The starting design is an 82-residue minibinder that rests its first and fourth helices against its target, the bacterial sulfur relay protein DsrC. All structures and binding outcomes here are computational predictions, not experimental measurements.

Target sequence: MQIQSAIDLTTLDVDSEGYLTDATQWTPEIAREIARDAGIELTDKHVEVLQFLRERHFEGTPLTIRRVGKSGVVTIKEFYGLFPGGPLKVSSRIAGIPKPASCV

Starting design: SVEGEAVSFVEVAVIRYAGNLAIQRRARRVRRAAEAGDLRALIRLLREIMARMVLDTESKRDLYEYAQDVLQDVEEEYARQQ

Folding the sequences together gives this model.
Amino acid sequence: MQIQSAIDLTTLDVDSEGYLTDATQWTPEIAREIARDAGIELTDKHVEVLQFLRERHFEGTPLTIRRVGKSGVVTIKEFYGLFPGGPLKVSSRIAGIPKPASCV
Amino acid sequence: SVEGEAVSFVEVAVIRYAGNLAIQRRARRVRRAAEAGDLRALIRLLREIMARMVLDTESKRDLYEYAQDVLQDVEEEYARQQ
């Protein structure tokens, strides 16, 4: 794809930590811009993980490292490599879903 | 399997704690205990590694939470075998 969407993150409805306030706003183009802001260039494997996270979120399933590891999409080691710096928080932000709850 | 999950945990732990020799040594023992199906050894080793994990980053805190889940399942499987 030769054309890169230039989405201005300041026009999105995000909270102070950069999480989308409405998960239904999300598009793959928005995901790429959030990821770029986090220093990550999305690959197809990133997108597979993001889709998995979004599907679990809309099902009401709690997100954990273990659930990602059981997904068949990535191993735990791969997940840590794809989303450095706190893989659940970073991936949830890019996936446009709420910040993961601590201790739930 | 619970053995496979213990191995998956230590595969990341050795990367995140590269300078911690106590964790490195125990990670090698986890691999051996997992291959042997030695759940009692896995419980002890996982507890020892977790006790030595400094949780100064989000990445390390996430890893610790994963280890807690794995440890619980290993403990439950061990209890089932008794």

From binder helix 1, Glu5 forms a salt bridge with target Arg66, Val12 lies against target Ile76, Lys77 and Tyr80, and Ile15 also meets Lys77. From helix 4, Glu58 pairs with target Lys89 and Asp73 with target Arg66. Between them, the backbones of binder Ser59 and Leu63 hydrogen-bond to target Tyr80, binder Asp62 touches target Ile65, and binder Tyr66 covers target Ile65, Arg66 and Ile76.

Each trial makes replacements in the binder and is compared with the baseline, the best design so far, which at first is the starting design.

Q: Would you expect D73W to loosen this binder's hold on the target?

A: Yes, the predicted hold loosens. Binder Asp73 forms a salt bridge with target Arg66, whereas the tryptophan variant cannot be placed reliably on the target. The replacement both removes a charge and adds a large ring, so the cost may come from bulk rather than from the missing bridge.

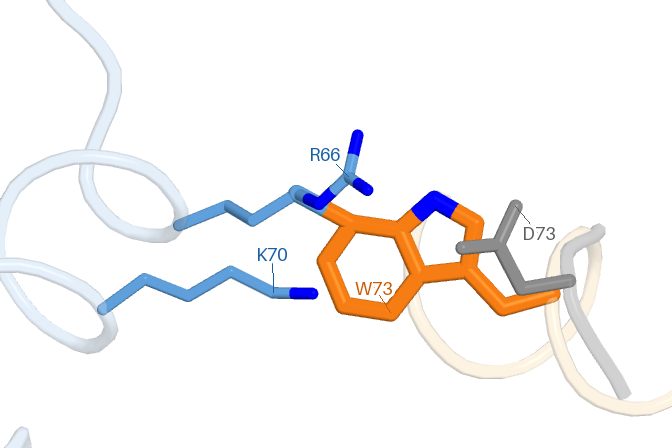
D73W beside target Arg66 and Lys70, with the old side chain gray, the new one orange and target residues blue. These views use one predicted model apiece and draw its polar contacts as dashes; the discussion ignores those that don't recur across predictions.

Q: Is binding impaired by R16L/D69E?

A: Yes, predicted binding is impaired. In the baseline, binder Arg16 only grazes target Tyr80, and binder Asp69 only grazes target Arg66. These faint contacts do not explain the result, and with the variant's placement uncertain, neither replacement can be blamed alone.

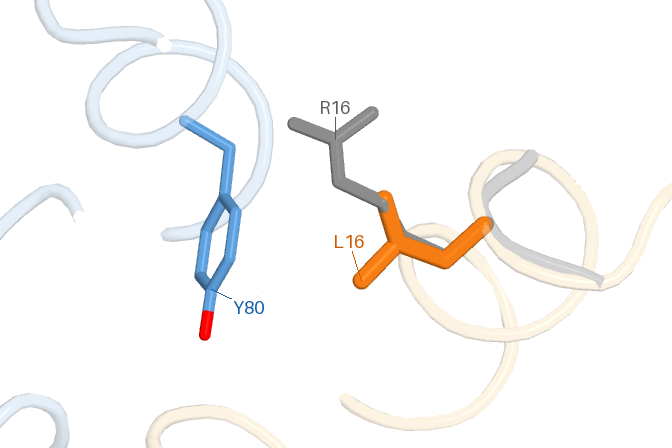
R16L near target Tyr80, with the variant overlaid on the baseline pose.

Q: Does S59N leave binding intact?

A: No, it impairs computed binding. Binder Ser59 bonds to target Tyr80 through its backbone, which asparagine could in principle do too, yet no dependable complex emerges. Perhaps this part of helix 4 sits too close to the target for a larger side chain.

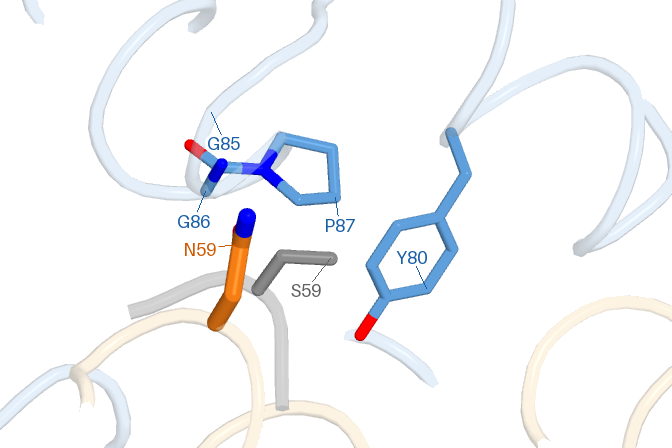
S59N among target Tyr80, Gly85, Gly86 and Pro87.

Q: Does E5M leave the binder's affinity intact?

A: No, predicted affinity drops. Binder Glu5 lies against target Arg66 and pairs with its positive charge. Methionine is also long and flexible but cannot form a salt bridge. The variant's contacts are uncertain, but the result suggests that charge matters at this end of helix 1.

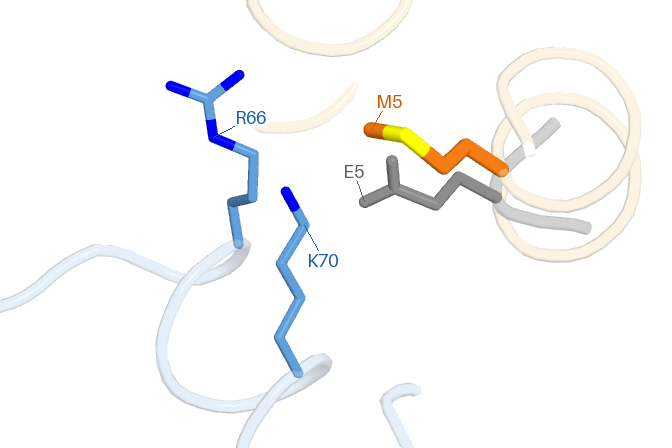
E5M with target Arg66 and Lys70.

Q: Would you expect L63K/D73L to loosen the binder's grip?

A: Yes, the modelled grip loosens, and no clear binding arrangement remains. Lysine brings a charge to where binder Leu63 rests on target Tyr80, while leucine cannot keep binder Asp73's salt bridge to target Arg66. Charging a nonpolar contact is a plausible cost, though this trial cannot separate the two effects.

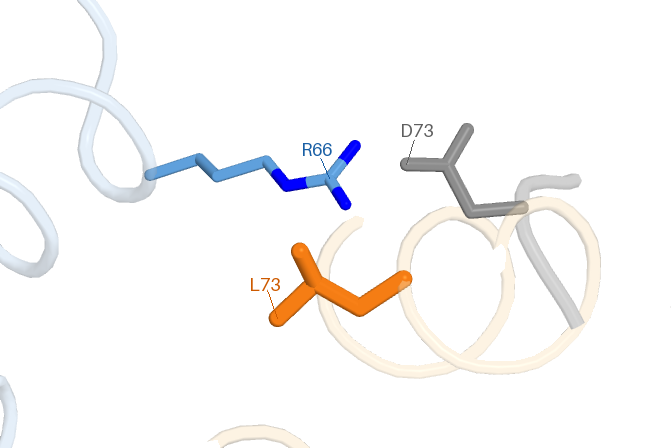
D73L beside target Arg66, with the variant superimposed on the baseline pose.

Q: Is binding impaired by R16K/D62L?

A: Yes, it is predicted to suffer. Lysine keeps the charge of binder Arg16 at the fringe of target Tyr80, while leucine makes binder position 62, next to target Ile65, nonpolar. Leucine beside isoleucine sounds suitable, but the variant has no trustworthy placement, and either replacement could be responsible.

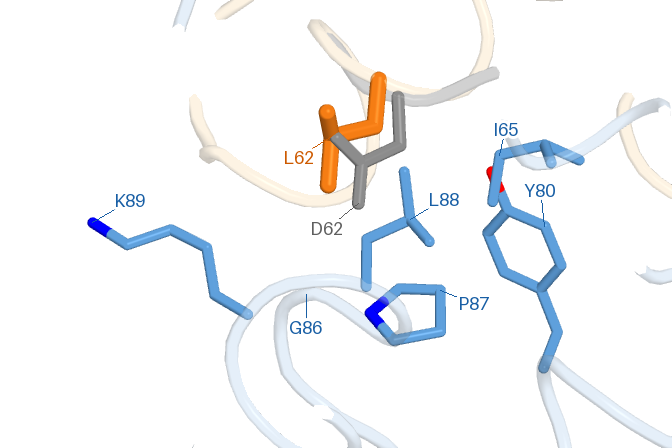
D62L overlaid on the baseline pose, among target Ile65, Tyr80, Gly86, Pro87, Leu88 and Lys89.

Q: Does L63F leave binding intact?

A: No, it weakens modelled binding. Binder Leu63 meets target Tyr80 with both its side chain and a backbone hydrogen bond. Phenylalanine stays hydrophobic, but its contacts cannot be established. Its broad, rigid ring may fit poorly in a space that suits leucine.

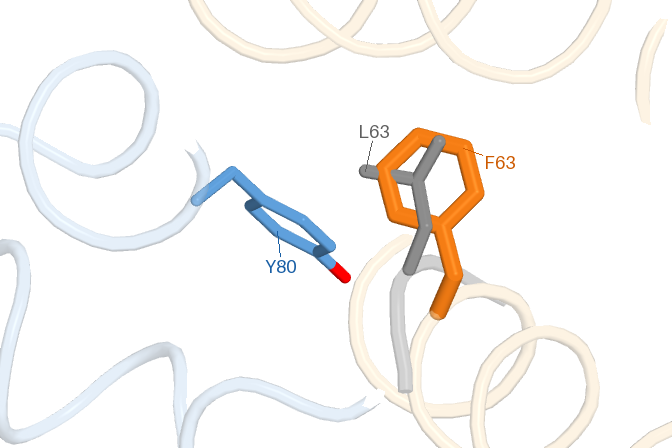
L63F next to target Tyr80.

Q: Does D69K preserve the binder's affinity?

A: No, computed affinity falls. Binder Asp69 on helix 4 makes little direct contact with target Arg66, but charges act across a gap. A lysine here might repel that arginine, although there is no reliable structure of the variant complex to show it.

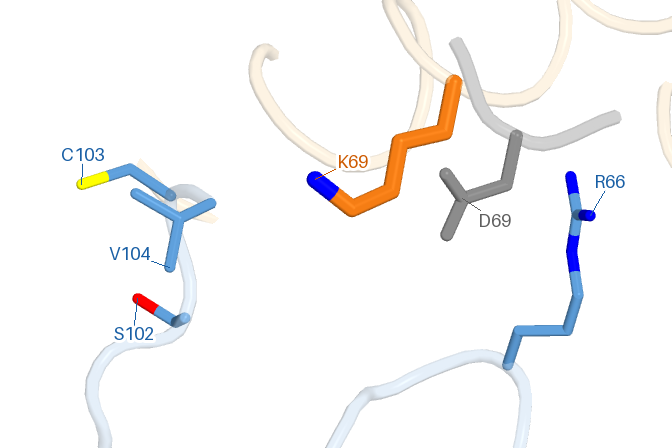
D69K with target Arg66, Ser102, Cys103 and Val104.

Q: Would you expect L63V to loosen the hold on DsrC?

A: Yes, the hold is predicted to loosen, and the binder's position becomes uncertain. Valine is shorter than binder Leu63 and less favorable in a helix, so it may fail to reach target Tyr80. Together with the phenylalanine result, this suggests that shape matters here as well as hydrophobicity.

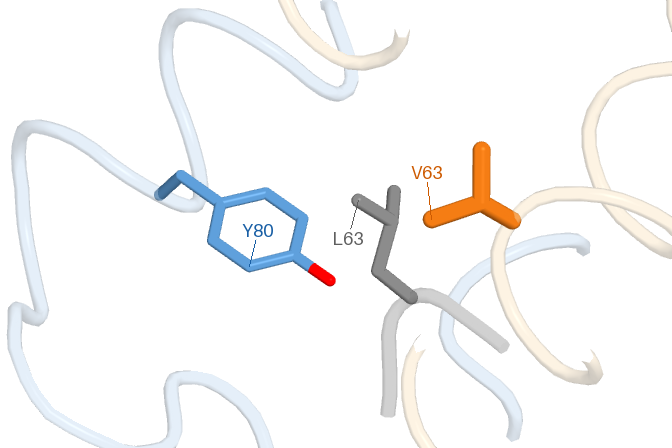
L63V beside target Tyr80.

Q: Is binding impaired by D62V?

A: Yes, computed binding is impaired. Binder Asp62 touches target Ile65, but offering that isoleucine a nonpolar partner yields no convincing complex. The target's backbone is also nearby, and a short, branched side chain with no hydrogen-bonding group may suit it poorly.

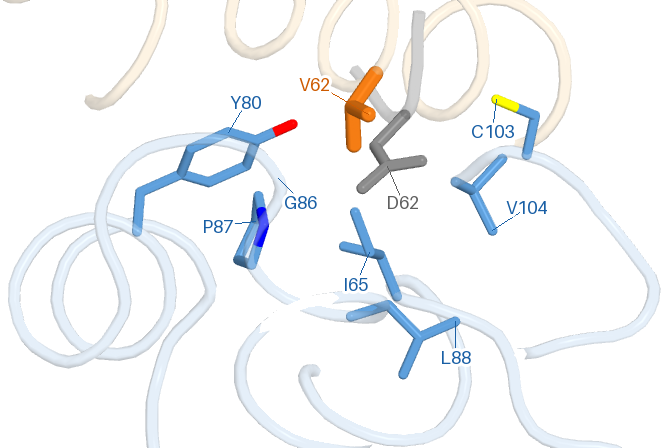
D62V among target Ile65, Tyr80, Gly86, Pro87, Leu88, Cys103 and Val104.

Q: Does D62Q leave binding intact?

A: Yes, and it improves predicted binding. Binder Gln62 keeps the aspartate's contact with target Ile65, reaches target Gly86 and Cys103, and hydrogen-bonds to the backbone of target Leu88. Glutamine is a carbon longer than aspartate and ends in a neutral amide that can both donate and accept hydrogen bonds. That combination of reach and polarity probably explains the gain. D62Q is carried forward into the baseline.

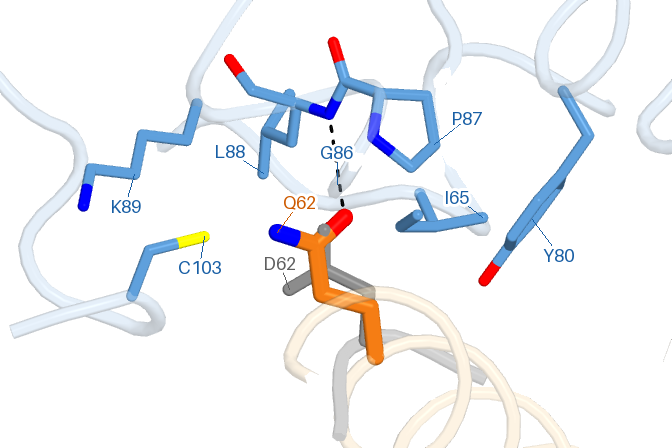
D62Q among target Ile65, Tyr80, Gly86, Pro87, Leu88, Lys89 and Cys103.

Q: Does Q62S leave the binder's affinity intact?

A: No, modelled affinity drops, and the variant cannot be positioned with confidence. Serine is polar too, but is probably too short to reproduce binder Gln62's bond to the backbone of target Leu88 or its packing against target Gly86 and Cys103. The baseline keeps glutamine.

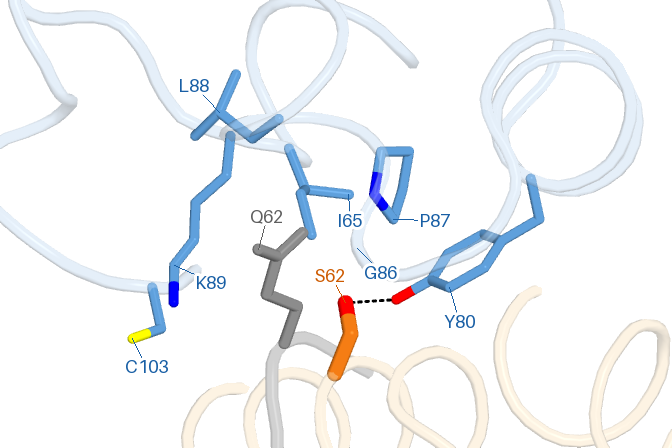
Q62S with target Ile65, Tyr80, Gly86, Pro87, Leu88, Lys89 and Cys103.

Q: Would you expect E65R/D73A to loosen this binder's hold?

A: No, it greatly tightens the predicted hold. Binder position 65 only brushes target Ser102, whether as glutamate or arginine. Binder Ala73 gives up the aspartate's salt bridge and scarcely reaches target Arg66. Elsewhere, binder Gln62 shifts its packing from target Ile65 to Leu88, and binder Ile15 loses contact with target Lys77.

These contacts do not explain so large a gain. Alanine favors a helix more than aspartate does, and the pair makes helix 4 less negative, either of which might help, but neither replacement can be credited alone. Both join D62Q in the baseline.

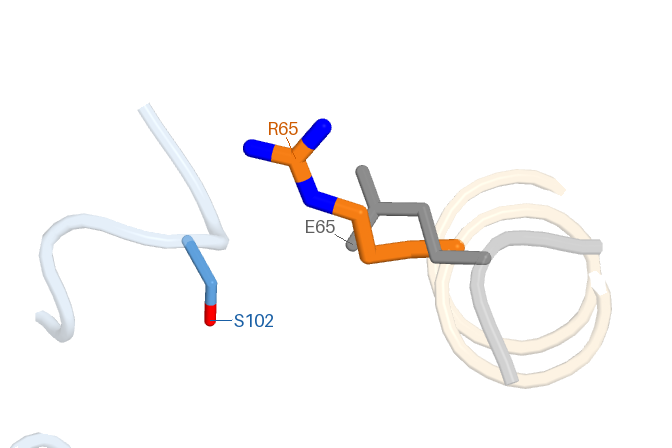
E65R near target Ser102.

Q: Is binding impaired by Q62Y?

A: Yes, predicted binding is severely impaired. In this baseline, binder Gln62 hydrogen-bonds to the backbones of target Gly86 and Leu88. Tyrosine keeps the packing against target Gly86, Leu88 and Cys103 and adds Ile65 and Lys89, but makes neither bond. On helix 1, binder Ile15 regains target Lys77 while binder Ser8 loses target Ile76. Broader contact apparently cannot make up for well-placed hydrogen bonds.

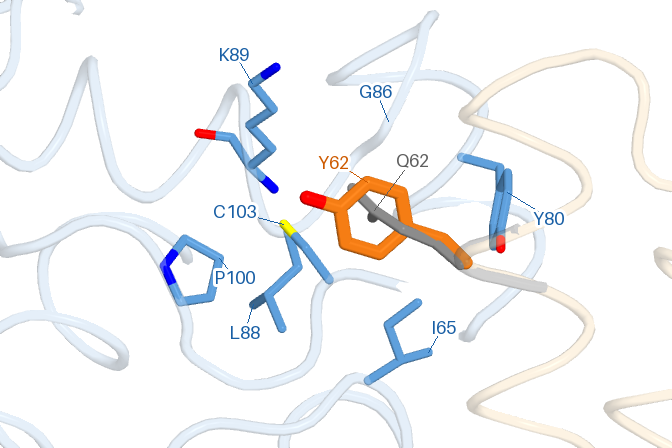
Q62Y among target Ile65, Tyr80, Gly86, Leu88, Lys89, Pro100 and Cys103.

Q: Does L63P leave binding intact?

A: No, it sharply impairs computed binding and leaves no credible bound arrangement. Proline lacks the backbone amide hydrogen that a helix relies on. It likely distorts helix 4 just where binder Leu63 presents both its backbone and its side chain to target Tyr80.

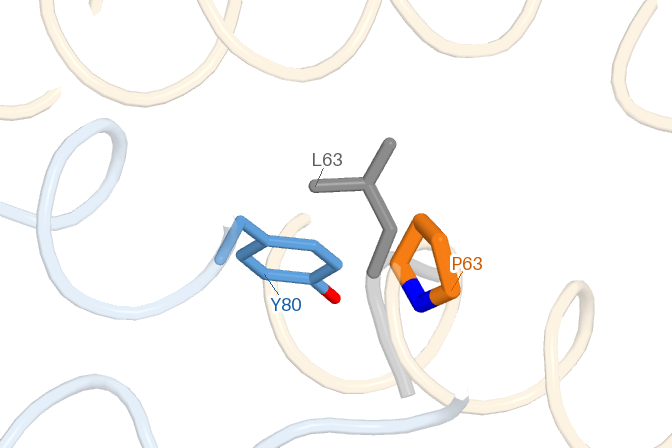
L63P beside target Tyr80, with the variant overlaid on the baseline pose.

Q: Does L63W/Y66H preserve the binder's affinity?

A: No, predicted affinity drops steeply. Tryptophan may crowd target Tyr80 where binder Leu63 fits, while the smaller, more polar histidine may cover target Ile65, Arg66 and Ile76 less well than binder Tyr66. The new contacts are uncertain, and the loss cannot be divided between the replacements.

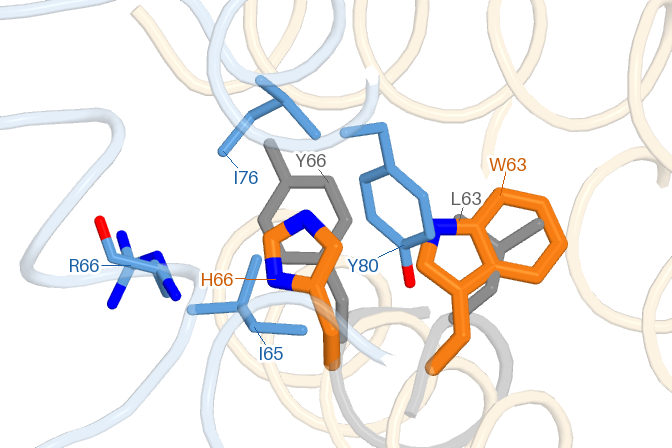
L63W/Y66H superimposed on the baseline pose, with target Ile65, Arg66, Ile76 and Tyr80.

Q: Would you expect D69S to loosen the binder's grip?

A: Yes, the modelled grip becomes much looser. In the current baseline, binder Asp69 rests against target Arg66, whereas the serine variant has no well-defined placement. As lysine also fares poorly here, a negative charge near that arginine seems useful, even without an identified salt bridge.

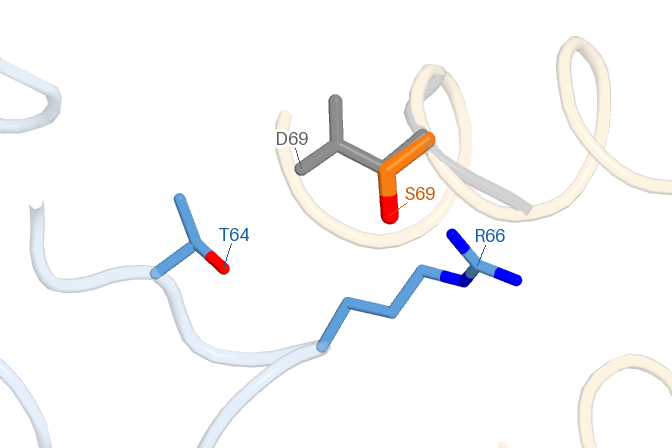
D69S overlaid on the baseline pose, near target Thr64 and Arg66.

Q: Is binding impaired by R16L on its own?

A: Not at all; predicted binding is enhanced. Binder Leu16, like the arginine, only skims target Tyr80, so the benefit seems indirect. Binder Ile15 regains target Lys77, binder Glu58 now touches target Gly86, and binder Ser59 hydrogen-bonds to that glycine's backbone. Removing a long, charged side chain may let the helices settle better against the target.

The earlier loss with R16L/D69E may therefore reflect the glutamate or the different baseline. R16L is carried forward.

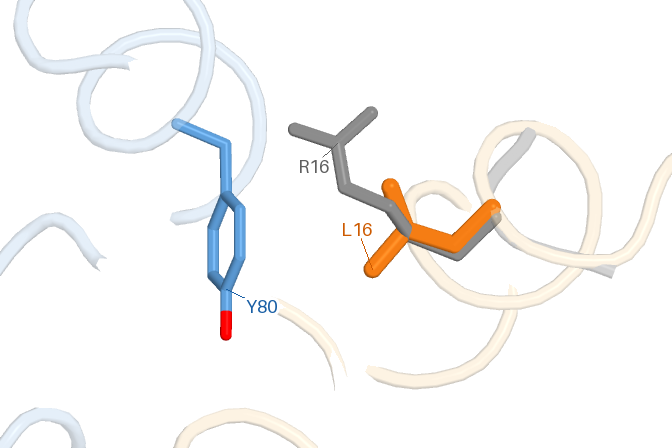
R16L next to target Tyr80.

Q: Does E5W/D69L leave binding intact?

A: No, it greatly impairs modelled binding. Binder Glu5 and Asp69 approach target Arg66 from separate helices, with Glu5 supplying a salt bridge. With both made hydrophobic, no reliable complex is found. Depriving the arginine of its acidic neighbors is a likely cause, consistent with the single replacements at both positions, though each one's share is unknown.

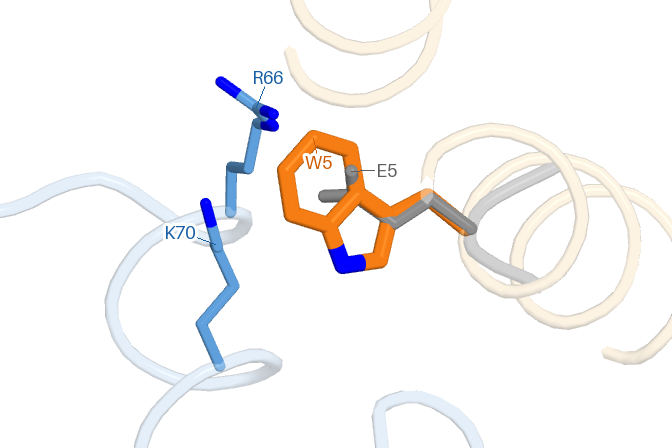
E5W near target Arg66 and Lys70, with the variant superimposed on the baseline pose.

The best design overall carries R16L/D62Q/E65R/D73A. It is predicted to bind far better than the starting design, and its interface is modelled with confidence.

Final design: SVEGEAVSFVEVAVILYAGNLAIQRRARRVRRAAEAGDLRALIRLLREIMARMVLDTESKRQLYRYAQDVLQAVEEEYARQQ

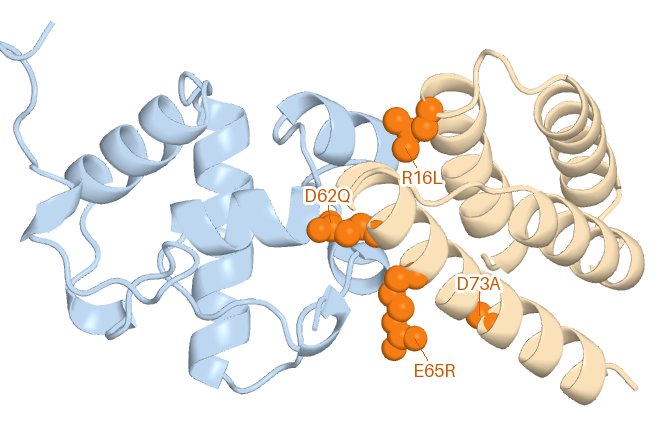
The whole final complex, with the target pale blue, the binder pale orange and the side chains that differ from the start as orange spheres.

Against DsrC, the predictions favor glutamine at binder position 62, long enough to pack among target Ile65, Gly86, Leu88 and Cys103 and able to hydrogen-bond to the Leu88 backbone. Around target Tyr80, they favor a small serine at binder position 59 and leucine at 63. Around target Arg66, they favor the binder's acidic Glu5 and Asp69. At the margins, they favor binder Leu16, and Arg65 with Ala73 as a pair, so the salt bridge from position 73 appears dispensable.

Binder Ser8, Val12, Ile15 and Tyr66 cover the target surface formed by Ile65, Arg66, Ile76, Lys77 and Tyr80, and binder Glu58 meets target Gly86 and Lys89, though none of these positions is tested alone. The predictions argue against short, nonpolar or aromatic substitutes for binder Gln62, against rings, valine or proline in place of Leu63, against asparagine at 59 or tryptophan at 73, and against removing the negative charge from binder position 5 or 69.